Researcher: The target is a bacterial HTH araC/xylS-type domain-containing protein.

Target sequence: MQAHLDTDLSLDDLAQQVGMSTYHFSRLFKQSTGESPNQYVVRLRIEAAKRLLRETDLGVLEVASSVGYNSPSHLATQFKPLTGVTPSAYRHTR

Starting binder: MTKERAKKFKERVKRIVKVAKGKSKERKKVVQAFINFLYSAFKNGNSEEVLEVYADDFIEKFKN

Modelled complex:
Amino acid sequence: MQAHLDTDLSLDDLAQQVGMSTYHFSRLFKQSTGESPNQYVVRLRIEAAKRLLRETDLGVLEVASSVGYNSPSHLATQFKPLTGVTPSAYRHTR
Amino acid sequence: MTKERAKKFKERVKRIVKVAKGKSKERKKVVQAFINFLYSAFKNGNSEEVLEVYADDFIEKFKN
């Protein structure tokens, strides 16, 4: 099953789908959006996680799965570098 | 439910496609790649709230 499709929907997959090398696609994507595809996807997932943490009572496990991570610790590994805090700590400041 | 979810996804894609209007073929490919990413998230059961965050951010960022 594609439980990690967003994690496993790689830069290579996106580039192939539009007929480009990964190098050319990454450069063009960054020119168009300001970020590499990998940086962009991670930031999007963390932004969505922040929204869910503030606006719902979903558990952290459910938040992680909703944005494409397979566990709370996987989410925390990506979340803390971008926000400075863990998902649980972020929720407590709402 | 499934029909309503599909209708919302189509409307979301329409909004995204509009940012590609008048852009080069290469930049339209960036938009298509994002739609492919969004469709993958949709099929994996990502919530409508999550999909909306994704679409809104791309629409904002792509213009510049």

Modeller: Every structure and outcome here is computed from a prediction of the binding interface, not measured.

Researcher: The first variant changes the binder's N to S at position 44 and F to Q at position 58. N44 touches target L5, while F58 lies against target T33 and Y40, with a backbone hydrogen bond to Y40. What happens?

Modeller: The pair is predicted to be strongly deleterious, so the starting design remains the current lead. No reliable binding arrangement emerges. Losing the aromatic ring beside target Y40 is a plausible cause, though the mutations are not separated.

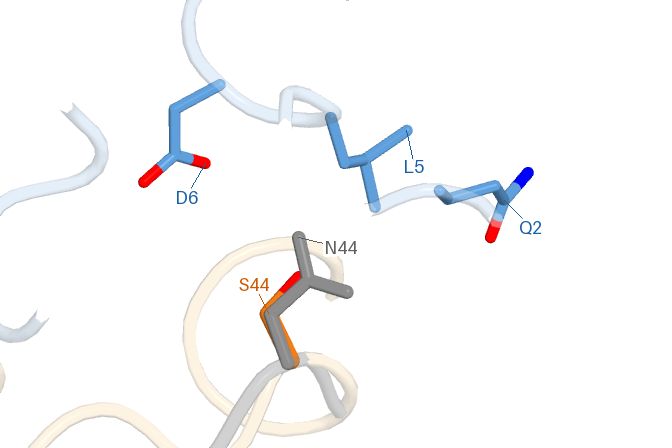
N to S at position 44, laid onto the earlier pose near target Q2, L5 and D6, with the old side chain gray, the new one orange and target residues blue. In every panel, a dashed line is a polar contact in that particular model; the discussion ignores those that don't recur across predictions.

Researcher: What about K to M at position 29? The lysine rests against target V18 and M20.

Modeller: That is predicted to be neutral and is not kept. Methionine touches the same residues, suggesting that the lysine's hydrocarbon stem matters more here than its charge.

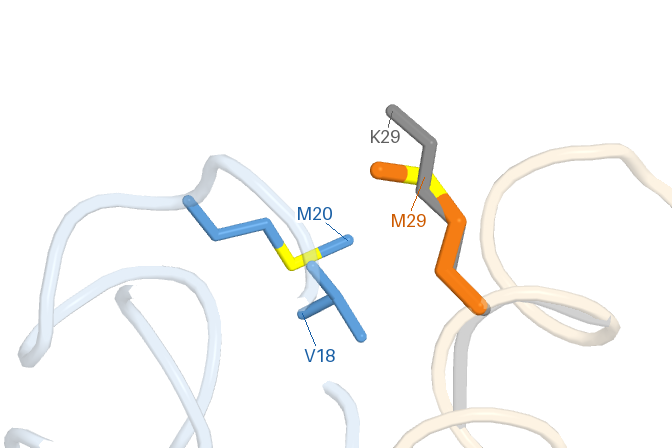
K to M at position 29, beside target V18 and M20.

Researcher: Next is E to T at position 49, where the glutamate contacts target R51 and sits near target E55.

Modeller: Predicted to be beneficial, this variant becomes the current lead. Threonine touches target R51 and L52, and elsewhere binder F37 reaches target L44. Removing a negative charge near target E55 probably relieves repulsion.

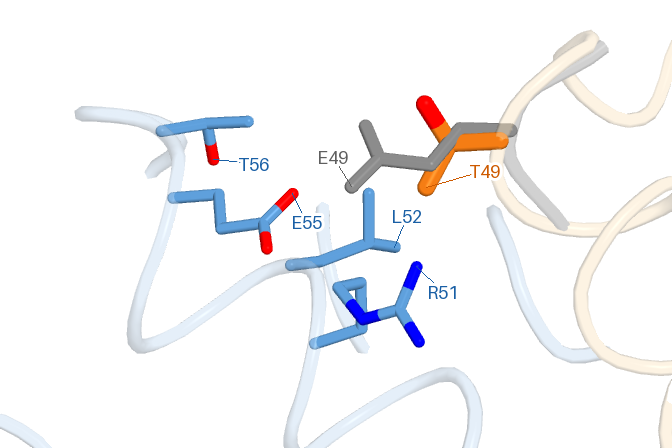
E to T at position 49, with target R51, L52 and E55.

Researcher: Now take E to H at position 26 with Y to T at position 54. E26 touches target M20 and L28 and hydrogen-bonds to target H24. Y54 lies across target L44, R45 and A48.

Modeller: Together they are predicted to be highly deleterious, and the binder cannot be placed with confidence. Threonine may be too short to cover the surface beneath the tyrosine ring, although the histidine could contribute.

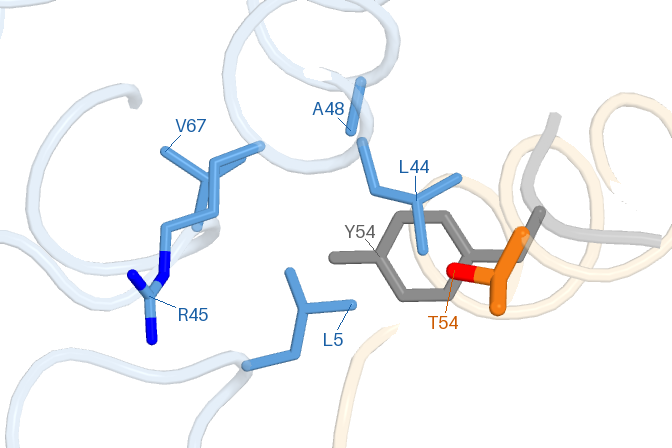
Y to T at position 54, near target L44, R45 and A48.

Researcher: And E to F at position 26 with R to H at position 27? E26 has those same contacts, and R27 hydrogen-bonds to target S32.

Modeller: The predicted effect is strongly deleterious. F26 settles against target F25, L28, F29 and S32, while H27 finds no lasting partner. The binder shifts, and its V30 loses target L28. The new ring may compete for the patch that V30 normally covers.

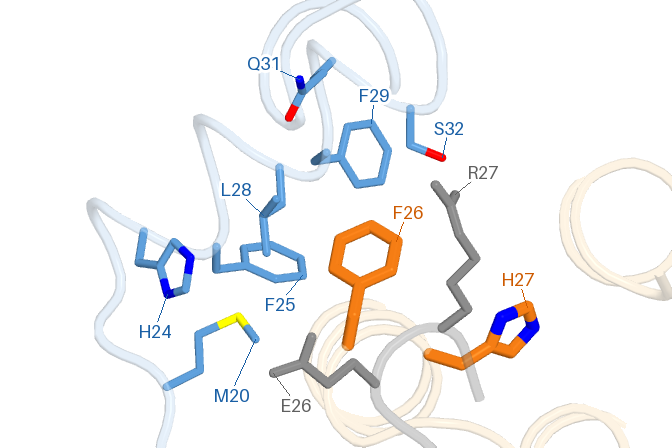
E to F at position 26 and R to H at position 27, with target F25, L28, F29 and S32.

Researcher: Consider F to E at position 58 with K to L at position 61. F58 contacts target T33 and Y40, and K61 sits near the similarly charged target R43.

Modeller: This is predicted to be severely deleterious, with no dependable complex. Any relief of repulsion is probably outweighed by putting a carboxylate where an aromatic ring sat.

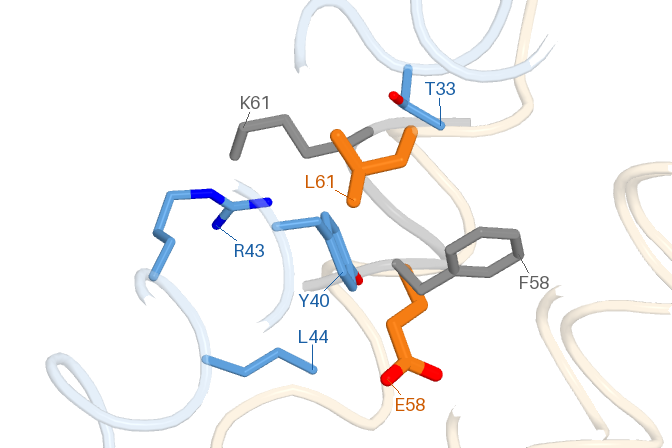
F to E at position 58 and K to L at position 61, near target T33, Y40 and R43.

Researcher: What does N to V at position 46 do? This loop residue only grazes target L5 and S66.

Modeller: It is predicted to be deleterious. Valine makes no persistent contact, binder F34 and F37 lose target L44, and binder Y54 loses target A48. A branched side chain may distort the loop between the two contacting helices.

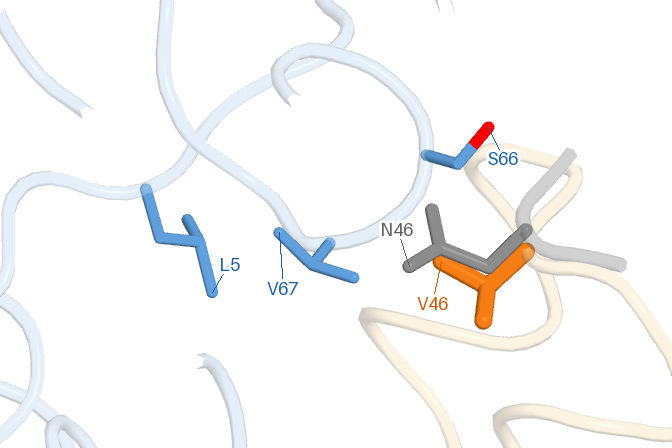
N to V at position 46, near target L5, S66 and V67.

Researcher: How about F to Y at position 58 with F to I at position 62? F58 meets target T33 and Y40, and F62 rests on target S32.

Modeller: The combination is predicted to be beneficial, and both mutations join T49 in the current lead. Y58 keeps the phenylalanine's contacts, while I62 only brushes target S32. Binder V30 gains target M20 and F25, and binder A33 gains target L14, so the second helix may sit more snugly.

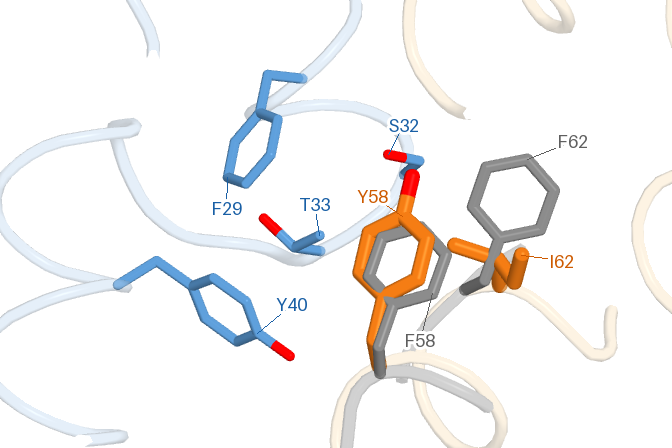
F to Y at position 58 and F to I at position 62, with target S32, T33 and Y40.

Researcher: Next comes V to Y at position 50, in the third helix, where valine touches target A48.

Modeller: That mutation is predicted to be deleterious. Tyrosine reaches target R45 and V67 instead, while binder F34 loses target L44 and binder V53 loses target E47. The ring may be too bulky to fit without displacing its neighbours.

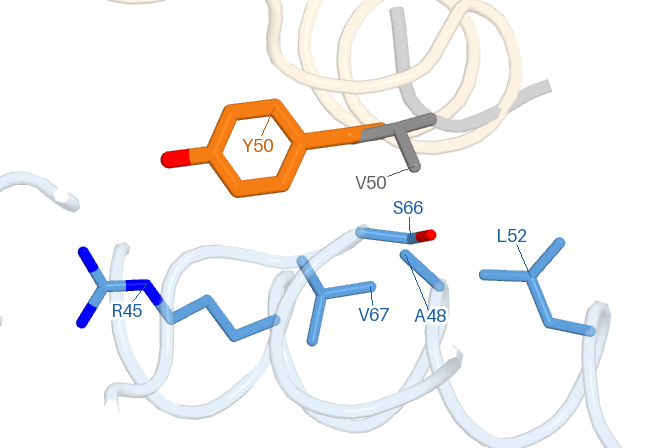
V to Y at position 50, among target R45, A48 and V67.

Researcher: Suppose the mutation is Y to F at position 58, leaving I62 in place. Y58 contacts target T33 and Y40.

Modeller: The reversal is predicted to be deleterious. Phenylalanine retains target Y40 but loses T33, and binder V30 loses target M20 and F25. This isolates a benefit from the tyrosine hydroxyl in this background, perhaps through positioning, since the backbone hydrogen bond survives with either ring.

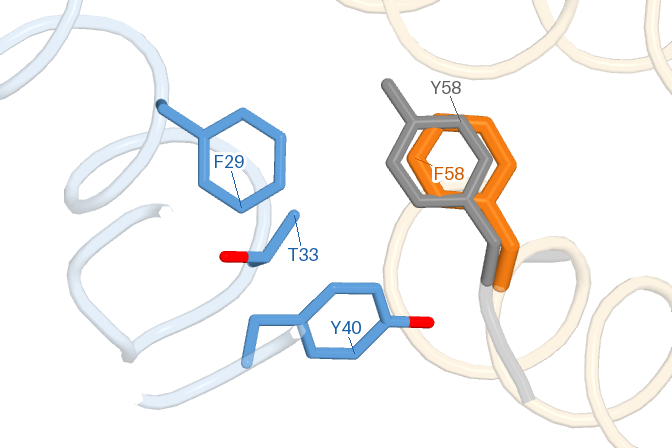
Y to F at position 58, beside target F29, T33 and Y40.

Researcher: What of N to S at position 46 with Y to L at position 58? N46 now hydrogen-bonds to the backbone of target S66, and Y58 leans on target T33 and Y40.

Modeller: They are predicted to be strongly deleterious. S46 hardly reaches target S66, and binder L58 keeps only the backbone hydrogen bond to target Y40. Both a looser loop and the missing ring could be responsible.

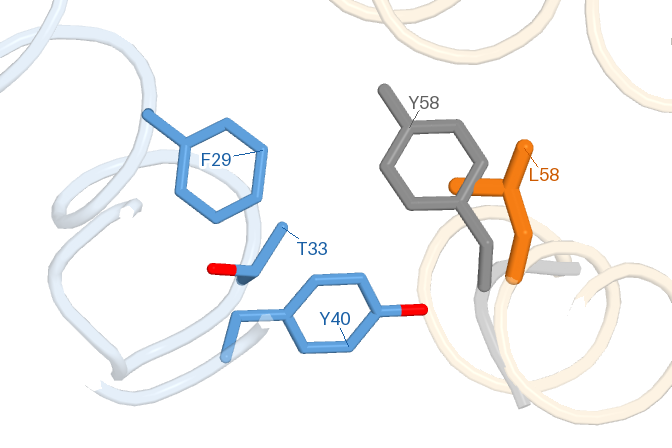
Y to L at position 58, beside target F29, T33 and Y40.

Researcher: In the second helix, take A to R at position 33 and F to L at position 37. A33 nestles among target L14, V18 and F25, and F37 touches target V41.

Modeller: This variant is predicted to be severely deleterious and has no trustworthy placement. A long, charged arginine probably cannot fit that hydrophobic site, and shrinking F37 may add to the cost.

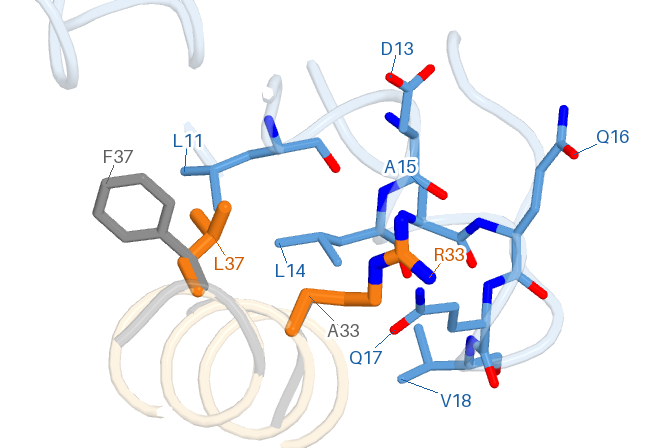
A to R at position 33 and F to L at position 37, laid onto the earlier pose near target L11, L14 and V18.

Researcher: And E to S at position 26 with A to V at position 33? E26 hydrogen-bonds to target H24, and A33 faces target L14, V18 and F25.

Modeller: The result is predicted to be neutral, so the current lead stands. Serine loses the hydrogen bond, and valine contacts target L14, A15 and F25. That bond appears dispensable and a small hydrophobic residue acceptable at position 33, unless the effects cancel.

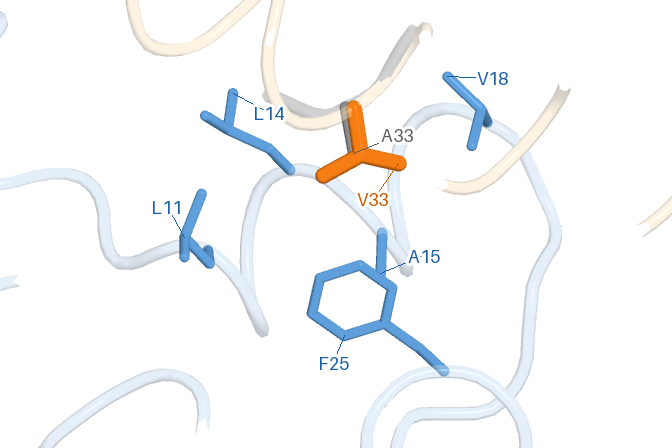
A to V at position 33, among target L14, A15, V18 and F25.

Researcher: Another variant has E to D at position 26 and K to A at position 61. E26 bonds to target H24, while K61 touches target T33 near target R43.

Modeller: It is predicted to be neutral and is not carried forward. Aspartate preserves the hydrogen bond and touches target M20, and alanine still meets target T33. Those preserved contacts may explain the tie; removing the positive charge brings no evident gain.

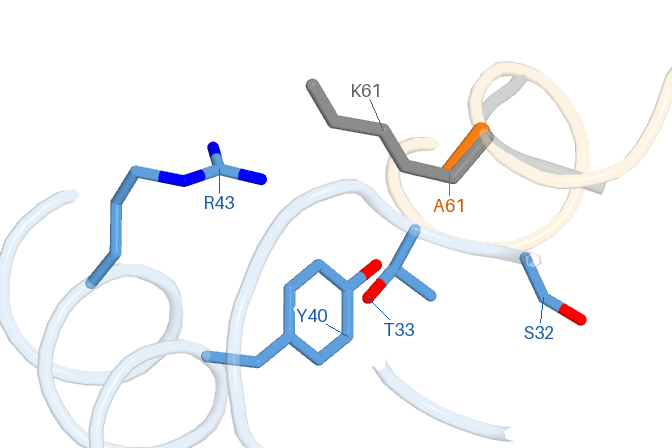
K to A at position 61, near target T33, Y40 and R43.

Researcher: What follows from F to S at position 37 with S to T at position 40? F37 contacts target V41, and S40 skims target L9.

Modeller: A strongly deleterious effect is predicted. S37 touches target L9, T40 has no stable partner, and the binder shifts, breaking its E26 bond to target H24. The large hydrophobic ring probably helps hold this helix in place.

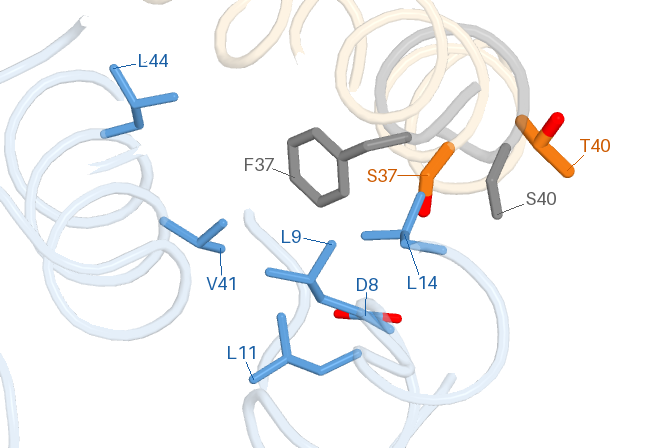
F to S at position 37 and S to T at position 40, with target L9, L14 and V41.

Researcher: Now N to Q at position 36 with V to A at position 50. N36 hydrogen-bonds to target Q17, and V50 touches target A48.

Modeller: These are predicted to be beneficial, and both enter the current lead. Q36 rests against target Q17 without the hydrogen bond, and A50 lightly contacts target A48, S66 and V67. Binder N46 now lies against target S66 and V67 and hydrogen-bonds to the backbone of G68. Alanine may let the loop approach more closely, but neither mutation can be credited alone.

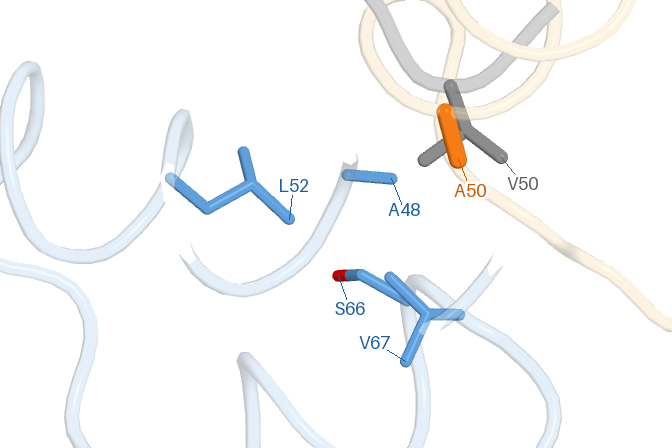
V to A at position 50, near target A48, S66 and V67.

Researcher: How do Y to N at position 54 and K to S at position 61 fare? Y54 covers target L44 and R45 and hydrogen-bonds to the backbone of target V67. K61 touches target T33 and Y40.

Modeller: They are predicted to be highly deleterious, leaving no credible binding arrangement. Both variants that replace Y54 with a small polar residue behave this way, which suggests the ring matters, though each carries a second mutation.

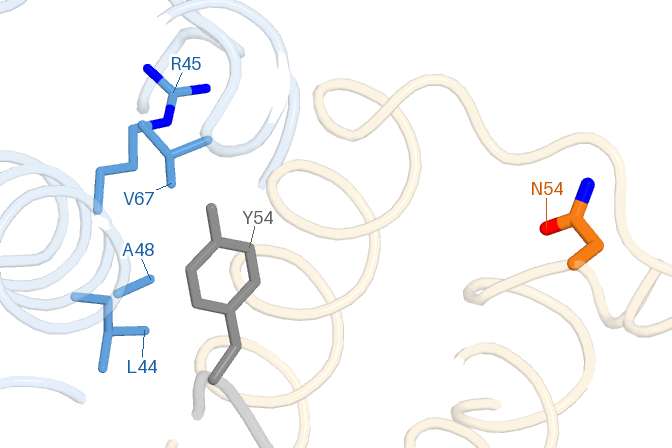
Y to N at position 54, laid onto the earlier pose near target L44, R45 and V67.

Researcher: What about A to T at position 33 with A to L at position 50? A33 meets target L14, V18 and F25, and A50 grazes target A48, S66 and V67.

Modeller: The pair is predicted to be deleterious. Threonine touches target L14, A15 and F25, and leucine reaches target R45, A48 and V67. Binder F34 loses target L44, as it does with tyrosine at position 50. Crowding there is plausible, though the threonine hydroxyl may also suit its nonpolar surroundings poorly.

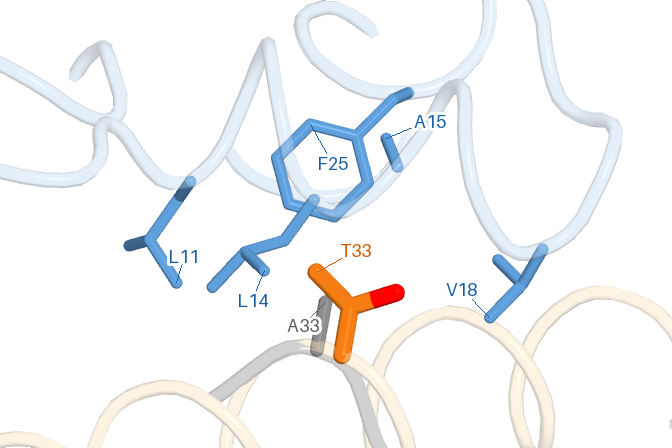
A to T at position 33, among target L14, A15, V18 and F25.

Researcher: And S to R at position 47? This loop serine shares a backbone-to-backbone hydrogen bond with target S66.

Modeller: It is predicted to be neutral, so serine stays. Arginine keeps that bond, adds another to target S66, touches target L58 and forms a salt bridge with target E62. The contacts do not explain the lack of gain.

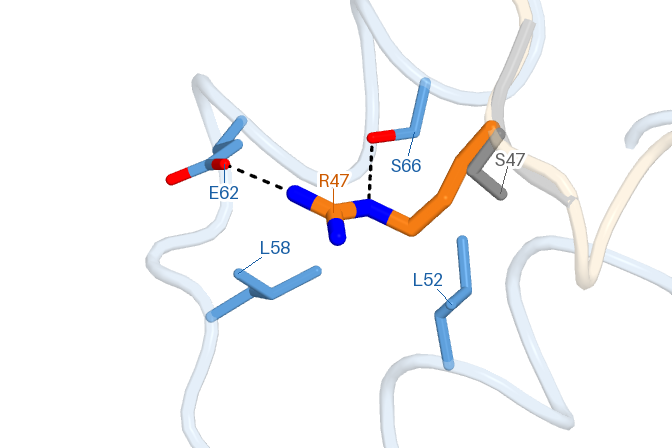
S to R at position 47, with target L58, E62 and S66.

Researcher: Which design is best overall?

Modeller: The current lead, whose interface is confidently modelled and predicted to be far better than the starting one. It carries N to Q at position 36, E to T at position 49, V to A at position 50, F to Y at position 58 and F to I at position 62.

Final binder: MTKERAKKFKERVKRIVKVAKGKSKERKKVVQAFIQFLYSAFKNGNSETALEVYADDYIEKIKN

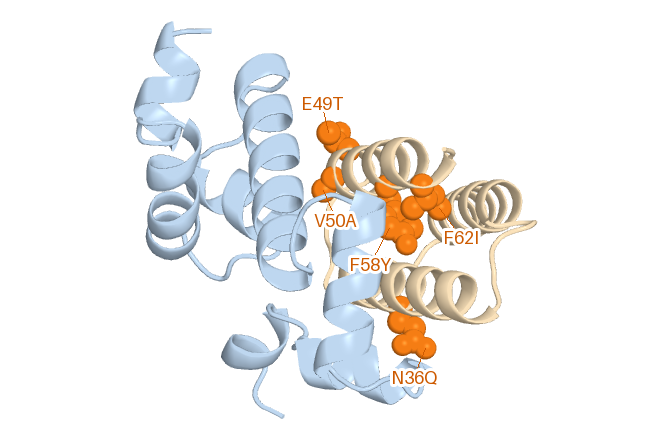
The final complex, with the target pale blue, the binder pale orange and side chains that differ from the start as orange spheres.

Researcher: What does this target want from a binder?

Modeller: The predictions favor two helices with largely hydrophobic faces. On one, binder V30 and a small nonpolar residue at position 33 cover the patch around target F25, while binder F34 and F37 meet target Y40, V41 and L44. On the other, binder Y54 lies over target L44 and R45, binder D57 pairs with target R43, and position 58 prefers tyrosine against target T33 and Y40. Around the connecting loop, the predictions favor asparagine at position 46, uncharged threonine at 49 and a small residue at 50.

Binder positions 29 and 47 tolerate the substitutions tried, and 26 appears to accept short polar residues. The predictions argue against negative charge near target E55 and bulk at position 50. Paired mutations also caution against rings at 26, arginine at 33, and removing the aromatic side chains at 37, 54 or 58.